Researcher: This site mixes greasy, polar and charged side chains, so a binder must cover it without stranding polar groups or crowding like charges. Our target is a DUF3592 domain-containing protein from Chitinophagaceae.

Target sequence: MQDKAINKYIKYILFGGILLGITYMFFTGRIMSEKLKEKGVYKLGIISDIRNGKNGALHTCNYIYHGESFTTKFTAAGLGLQKGNLIFINFLPSDPKVCNPLYEIKVPPCLTIESSPEEGWKKLPPDTCR

Starting nanobody: EVQLVESGGGLVQAGESLRLSCAASGSIDRFYINGWYRQPPGKQREGVAAILGKGIAEYAESVKGRFAISKANAKNTVYLQMNSLRPEDTAVYYCKVHQDYHDYWGQGTQVTVSS

Predicted complex (target, then binder):
Amino acid sequence: MQDKAINKYIKYILFGGILLGITYMFFTGRIMSEKLKEKGVYKLGIISDIRNGKNGALHTCNYIYHGESFTTKFTAAGLGLQKGNLIFINFLPSDPKVCNPLYEIKVPPCLTIESSPEEGWKKLPPDTCR
Amino acid sequence: EVQLVESGGGLVQAGESLRLSCAASGSIDRFYINGWYRQPPGKQREGVAAILGKGIAEYAESVKGRFAISKANAKNTVYLQMNSLRPEDTAVYYCKVHQDYHDYWGQGTQVTVSS
């Protein structure tokens, strides 16, 4: 005699666990995004490495905060970035590993890595280059 | 591959100065981050100073105004000048380099500051 009903319940439990995991990741992502928007600061980071691929390039970007260095990575195509170029990074001062690299926002050309305040900007600086 | 060698640690009295060096060998990219970290006795490793680009340095609040990080461009060497040392600066100091998707750490150099 085959226990098809028990096997069906086991599959049901596994499927439910996958859904709960997806739901948990969605909620944690929303909480993190809200924290970053509310409490985040902006600083400039430097592109340190670019590895080209078929559908985009993997960029490595470095930034610093209060004597500690951090790295974030993103994949994008058509940006025209090179090593040494600057991008904006939005991150949490309380946990700077939680960040959003803003690679699609143009950094005003007069800004240098020194332009970032030590505590970071609360909002992106306007383009007031002359 | 990158290898890092720290030097310059030792035993000093409070108020004295030390200069740490971190010499990097291997293939070094000029756009990487250099940093100094320390691990005090019984505590977690903490950031001390980091240098980005040609001269942007930031410091932990506890060492601001006393420590200075610098690079020697031609030598692949990063320095940490530590002035006005205090007993709470006692720690193993580590140099870090991030390159090629990896963090590279030195072996550490002991700094002990006696009262």
């Amino acid at each position: 005699m085959q226990d098809k009903a028990i096997n069906k319940y086991i599959k049901y439990i596994l499927f439910g666990g996958i859904l709960l995991g997806i739901t948990y990741m969605f909620f944690t992502g929303r909480i993190m995004s809200e924290k970053l928007k509310e409490k985040g600061v902006y600083k400039l980071g430097i592109i340190s490495d670019i590895r080209n691929g078929k559908n985009g390039a993997l960029h490595t970007c470095n930034y610093i905060y209060h004597g500690e260095s951090f790295t974030t990575k993103f994949t994008a195509a058509g940006l025209g970035l090179q090593k040494g170029n600057l991008i904006f990074i939005n991150f949490l001062p309380s946990d700077p590993k939680v960040c959003n690299p803003l690679y699609e926002i143009k950094v005003p050309p007069c800004l240098t890595i020194e332009s970032s305040p030590e505590e970071g900007w609360k909002k992106l600086p306007p383009d007031t280059c002359r | 591959e990158v290898q890092l060698v720290e030097s310059g640690g030792g035993l000093v009295q409070a108020g004295e100065s030390l200069r740490l060096s971190c010499a990097a060998s291997g293939s070094i990219d000029r756009f990487y981050i250099n940093g100094w970290y320390r691990q005090p006795p019984g505590k977690q490793r903490e950031g001390v100073a980091a240098i980005l680009g040609k001269g942007i340095a930031e410091y932990a609040e506890s060492v601001k105004g006393r420590f200075a990080i610098s690079k020697a461009n031609a030598k692949n060497t990063v320095y940490l000048q530590m002035n006005s040392l205090r007993p709470e600066d006692t720690a193993v100091y580590y140099c870090k380099v991030h390159q090629d998707y990896h963090d590279y750490w030195g072996q550490g150099t002991q700094v002990t500051v006696s009262s």

Modeller: All structures and outcomes here are computed, not measured. Numbering runs sequentially along each chain, not by an antibody scheme, and every change is in the binder.

Researcher: The start has no reliable pose, so Gly55 in CDR2 has no assignable contacts. Would you expect p.Gly55Ser to help engagement?

Modeller: No, it is predicted to hinder it. The pose stays uncertain, leaving no contacts to explain why. We keep the start.

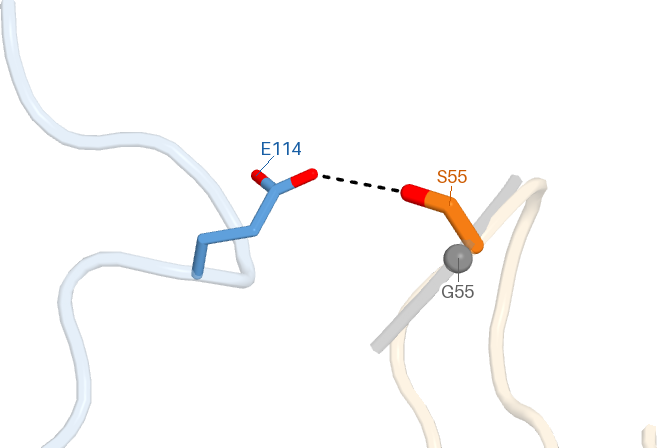
Close-up of p.Gly55Ser with target Glu114, showing old side chains in gray, new ones in orange and target residues in blue. Dashes in these pictures mark polar contacts in a single prediction; a bond that most other predictions lack is treated as absent in the text.

Researcher: Tyr32 in CDR1 and His98 in CDR3 likewise lack defined partners. Does p.Tyr32Ala/p.His98Thr help or hurt?

Modeller: It helps in the prediction and becomes the current lead. A pose emerges, with both residues grazing target Asn62, and Thr98 also target Ser69 and Thr71. Less bulk may allow a closer approach.

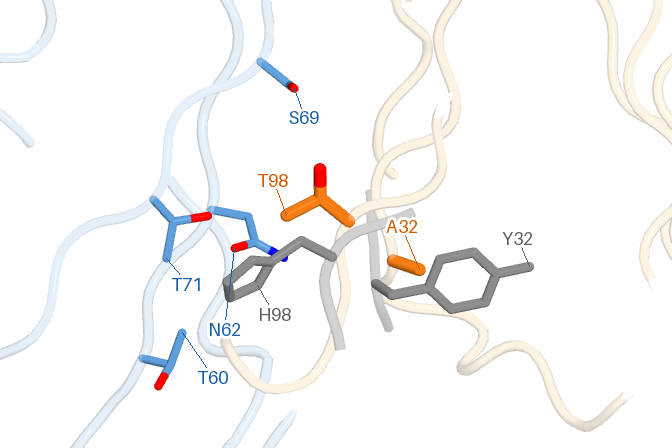
p.Tyr32Ala/p.His98Thr with target Asn62, Ser69 and Thr71.

Researcher: Asp100 in CDR3 sits near target Asp49. Would swapping the current lead for the p.Asp100Gly variant improve our hit?

Modeller: Yes, a predicted improvement, which we keep. Gly100 brushes target Asp49 and its neighbours, and binder Thr98 gains a hydrogen bond to target Ser69. Relief of repulsion between the carboxylates probably contributes.

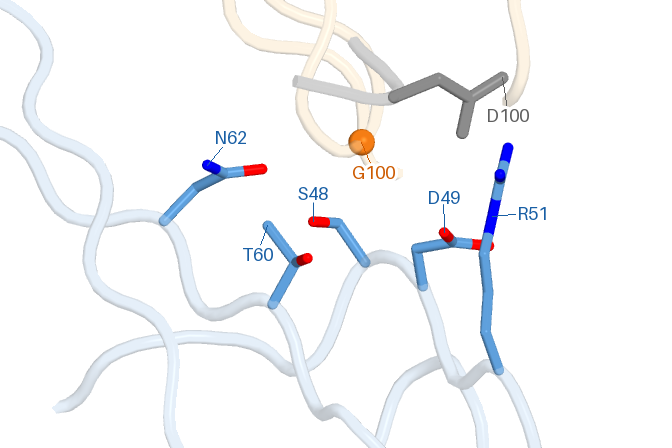
p.Asp100Gly with target Asp49, Thr60 and Asn62.

Researcher: Ala50 in CDR2 rests against target Ile64 and Gly67. What's the likely effect of p.Ala50Leu?

Modeller: Likely a large loss in binding. The pose becomes unreliable, perhaps because leucine cannot fit where a methyl group does.

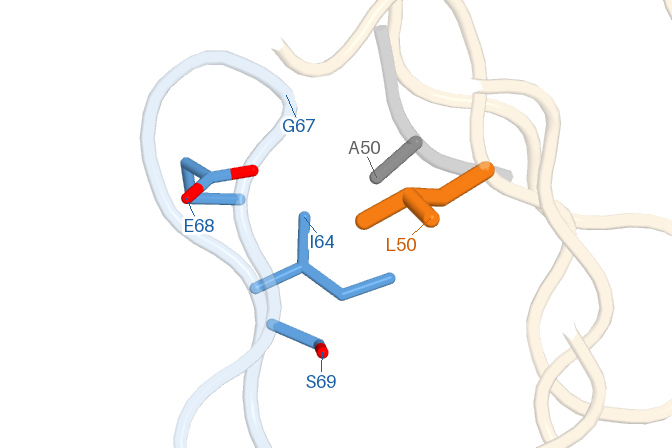
p.Ala50Leu with target Ile64 and Gly67.

Researcher: Gly55 has no stable contact, while Tyr101 in CDR3 lies against target Arg51, Thr60 and Lys73, hydrogen bonding to the arginine. Does p.Gly55Ser/p.Tyr101Ala weaken or strengthen binding?

Modeller: It strengthens predicted binding, and both changes stay. Ser55 grazes target Glu114, Ala101 keeps only light contacts, and binder Gly100 gains a backbone hydrogen bond to target Asn62. CDR3 may settle better, though neither change is isolated in this background.

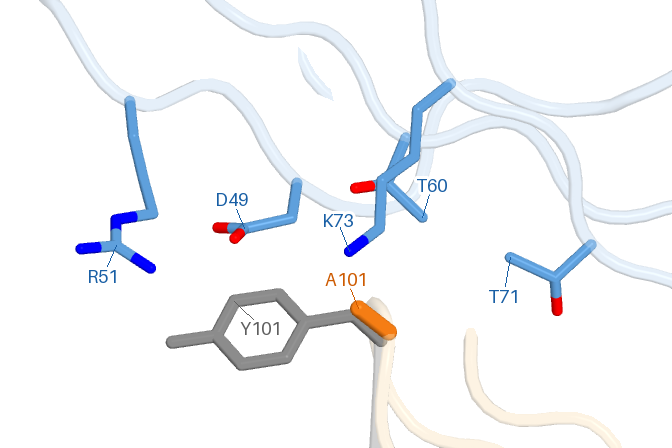
p.Tyr101Ala with target Arg51, Thr60 and Lys73.

Researcher: Phe31 in CDR1 covers target Ile46, Lys83 and Gly84. Should p.Phe31Gly help engagement?

Modeller: No, it should hinder it, by prediction. Gly31 only skims target Ile46, and new backbone bonds elsewhere apparently cannot replace the ring's nonpolar packing.

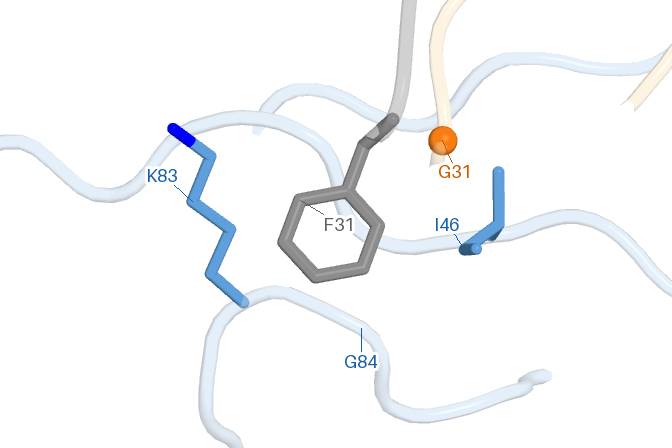
p.Phe31Gly with target Ile46, Lys83 and Gly84.

Researcher: Ile33 contacts target Asn62, Ile64 and Ser69; Leu52 meets target Ile46 and Ile113; Tyr59 grazes target His66, Gly67 and Glu118. Does p.Ile33Leu/p.Leu52Phe/p.Tyr59Ala help or hurt?

Modeller: It hurts badly in the model. Phe52 reaches more residues, but binder Lys96 and Thr98 lose hydrogen bonds to target Ser69, and Gly100 its bond to target Asn62. Altered packing may displace CDR3, with no single change clearly responsible.

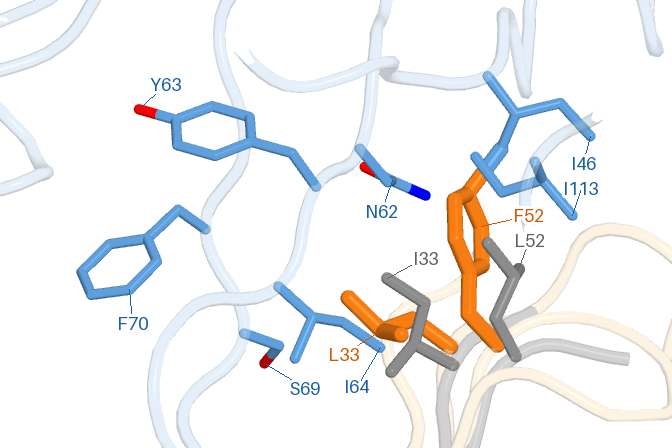
p.Ile33Leu/p.Leu52Phe with target Ile46, Asn62, Ile64 and Ile113.

Researcher: Ala50 touches target Gly67, Gly100 bonds to target Asn62, and Ala101 skims target Thr60, Thr71 and Lys73. Would p.Ala50Gly/p.Gly100Ser/p.Ala101Pro improve our hit?

Modeller: No, a major predicted setback. Ser100 hydrogen bonds to target Thr60 instead, while Gly50 and Pro101 make only faint contacts. Lost packing or a stiffer CDR3 could be responsible.

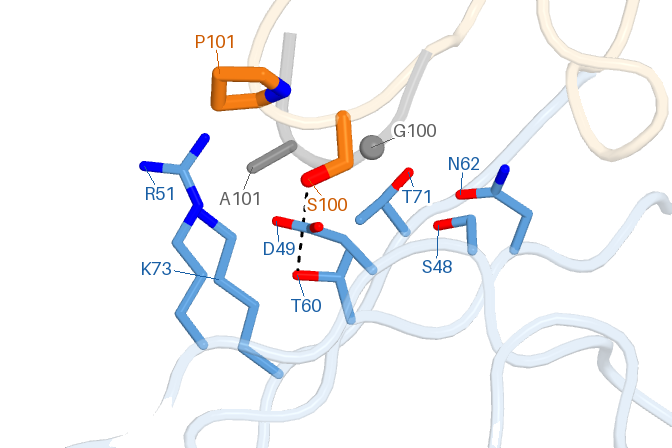
p.Gly100Ser/p.Ala101Pro with target Asp49, Thr60 and Asn62.

Researcher: Phe31 still covers target Ile46, Lys83 and Gly84, and Ile33 target Asn62, Ile64 and Ser69. What's the likely effect of p.Phe31Gly/p.Ile33Val?

Modeller: Likely a steep loss. Gly31 takes over from Gly100 in bonding to target Asn62, and Val33 no longer reaches target Ile64. Removing the ring is unfavourable alone, so it probably contributes here.

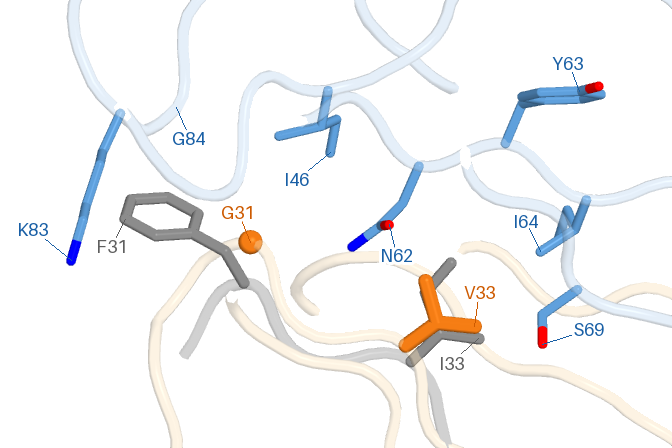
p.Phe31Gly/p.Ile33Val with target Ile46, Asn62 and Ile64.

Researcher: In CDR2, Ile56 leans on target Ile113 and Glu114, and Tyr59 grazes the target's His66 loop. Does p.Ile56Met/p.Tyr59Trp weaken or strengthen binding?

Modeller: Neither; predicted binding is steady, so the current lead stands. Met56 adds target Ile64, while Trp59 stays peripheral. Extra bulk here seems to buy little.

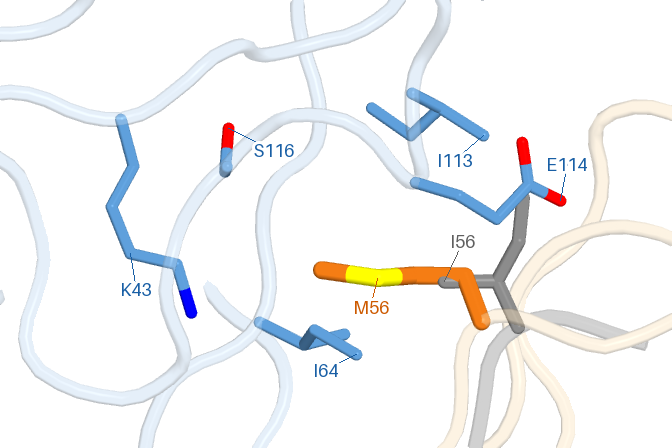
p.Ile56Met with target Ile64, Ile113 and Glu114.

Researcher: Given Phe31 on the target's Ile46 patch and Gly100 bonded to target Asn62, would you expect p.Phe31Ile/p.Gly100Val to help?

Modeller: No, engagement is expected to suffer. Ile31 meets target Ile46, Ser48 and Lys83 but misses Gly84. Val100 presses on target Asp49, without the backbone bond. Either branched side chain may fit poorly.

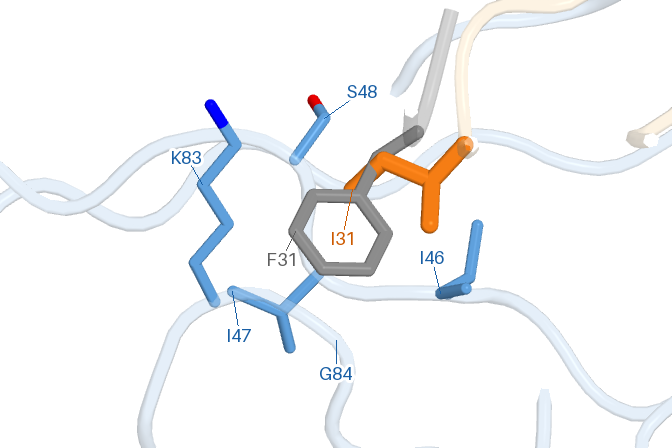
p.Phe31Ile with target Ile46, Ser48, Lys83 and Gly84.

Researcher: Ile56 contacts target Ile113 and Glu114. Glu58 forms a salt bridge with target Lys43, bonds to the target's His66 backbone, and touches its Ile64 and like-charged Glu118. Does p.Ile56Gly/p.Glu58Asp help or hurt?

Modeller: Neither, computationally, so we pass. Asp58 retains the bridge and bond, while the Gly56 and Ser55 backbones bond to target Glu114, possibly offsetting lost packing.

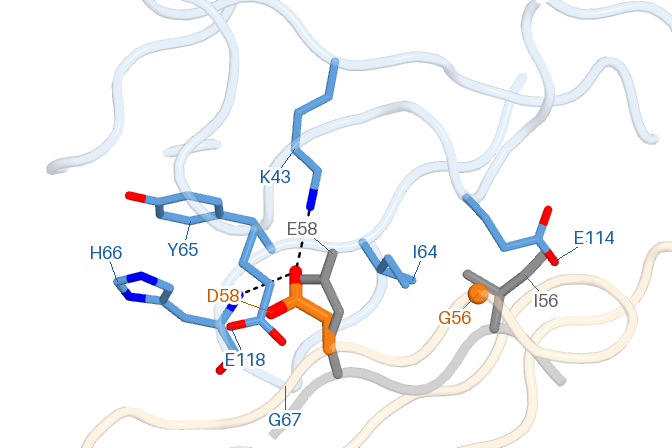
p.Ile56Gly/p.Glu58Asp with target Lys43, His66, Glu114 and Glu118.

Researcher: From those same Glu58 contacts, would p.Glu58Asp alone improve our hit?

Modeller: No, it's a lateral move in the prediction, and we keep Glu58. Asp58 loses the salt bridge but bonds to the backbones of target His66 and Gly67, perhaps an even trade. Target Glu118 remains close.

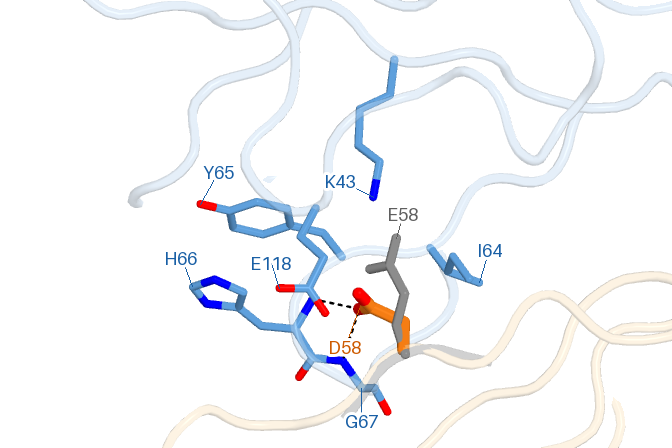
p.Glu58Asp with target Lys43, His66, Gly67 and Glu118.

Researcher: Ser55 grazes target Glu114, Tyr59 skims the target's His66 loop, and Lys96 hydrogen bonds to target Ser69. What's the likely effect of p.Ser55Asp/p.Tyr59Leu/p.Lys96Leu?

Modeller: Likely a loss. Asp55 puts negative charge beside target Glu114, and Leu96 cannot make the side-chain bond; either could cost binding. Leu59 stays peripheral.

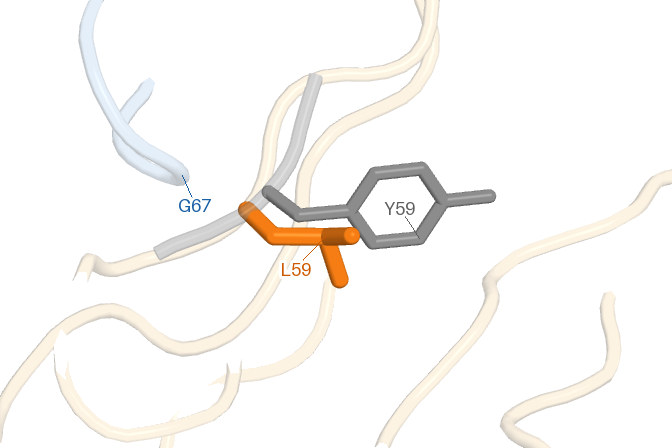
p.Tyr59Leu with target Gly67.

Researcher: Asp29 pairs with target Lys83, Ile33 contacts target Asn62, Ile64 and Ser69, and Ile56 target Ile113 and Glu114. Does p.Asp29Tyr/p.Ile33Val/p.Ile56Lys weaken or strengthen binding?

Modeller: Neither; modelled binding holds, and the current lead stays. Tyr29 gives up the salt bridge, and CDR3 loses hydrogen bonds. Possibly in compensation, Lys56 bonds to the target's Ser116 backbone and binder Ala49 to target Gly67.

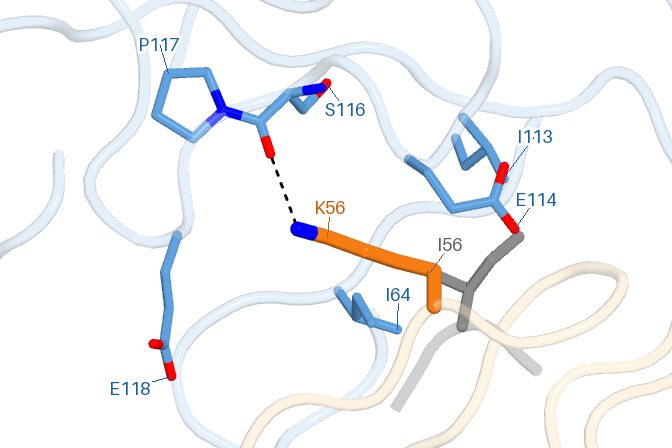
p.Ile56Lys with target Ile113, Glu114 and Ser116.

Researcher: Ile33 still reaches target Ile64, Ile56 leans on target Ile113 and Glu114, and Glu58 sits between target Lys43 and Glu118. Would you expect p.Ile33Val/p.Ile56Ala/p.Glu58Asp to help?

Modeller: Yes, it is predicted to help, and all three are adopted. Val33 releases target Ile64, Ala56 keeps its partners, and Asp58 holds the salt bridge while clearing target Glu118. Binder Val48 gains backbone pairing with target Gly67, and Leu52 packs more widely, though CDR3 loses hydrogen bonds. Since p.Glu58Asp alone is neutral, the shorter side chains may work together to reseat the binder.

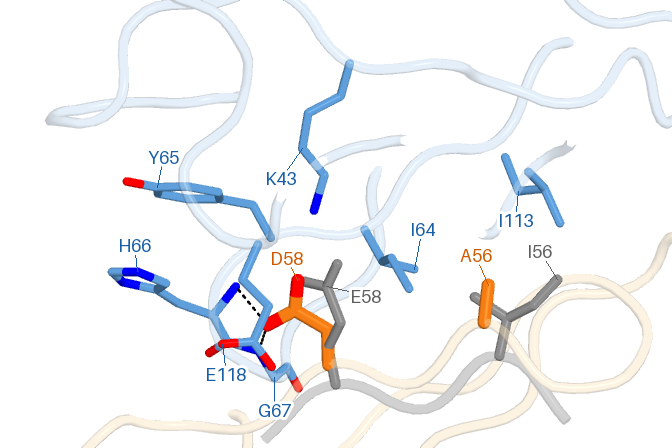
p.Ile56Ala/p.Glu58Asp with target Lys43, Ile113 and Glu118.

Researcher: Phe31 now covers target Ile46, Ser48, Lys83 and Gly84, Val33 target Asn62 and Ser69, and Ala50 target Ile64. Does p.Phe31His/p.Val33Ser/p.Ala50Tyr help or hurt?

Modeller: It hurts predicted binding greatly. His31 covers less, Ser33 hydrogen bonds to target Ser69, and Tyr50 spreads across the target's Gly67 loop, while binder Tyr37 loses its bond to that serine's backbone. Crowding at 50 would echo the leucine result, but is not isolated here.

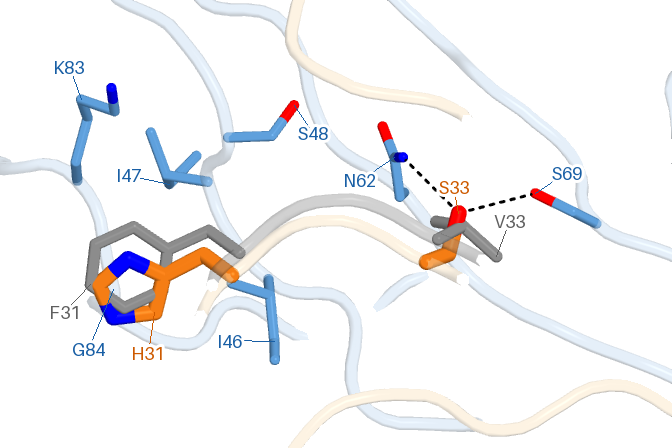
p.Phe31His/p.Val33Ser with target Ile46, Ser69 and Gly84.

Researcher: Which design comes out best?

Modeller: The current lead, p.Tyr32Ala/p.Ile33Val/p.Gly55Ser/p.Ile56Ala/p.Glu58Asp/p.His98Thr/p.Asp100Gly/p.Tyr101Ala. It has a confident modelled interface and is predicted to bind far better than the start.

Final sequence: EVQLVESGGGLVQAGESLRLSCAASGSIDRFAVNGWYRQPPGKQREGVAAILGKSAADYAESVKGRFAISKANAKNTVYLQMNSLRPEDTAVYYCKVTQGAHDYWGQGTQVTVSS

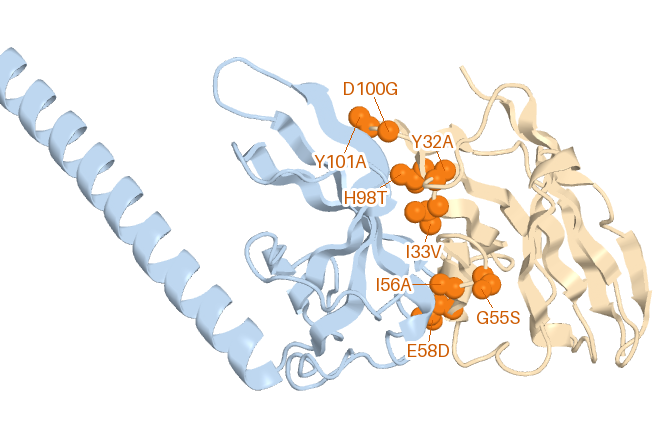
The whole final complex, with the target pale blue, the binder pale orange and side chains that differ from the start as orange spheres.

Researcher: What does this target want from a binder?

Modeller: The predictions favour nonpolar packing from Phe31 and Leu52 around target Ile46, with Leu52 also reaching target Ile64 and Ile113. Framework residues 48 and 49 pair with the target's Gly67 backbone, and Tyr37 hydrogen bonds to target Ser69. Binder Asp29, Asp58 and Lys64 meet opposite charges on target Lys83, Lys43 and Glu118, respectively.

They also favour alanine at binder position 50, glycine at 100, and, in combination, compact side chains at 32, 33, 56, 98 and 101. Avoid bulk at 50, stripping the ring from 31, and acids facing target Asp49 or, less certainly, Glu114.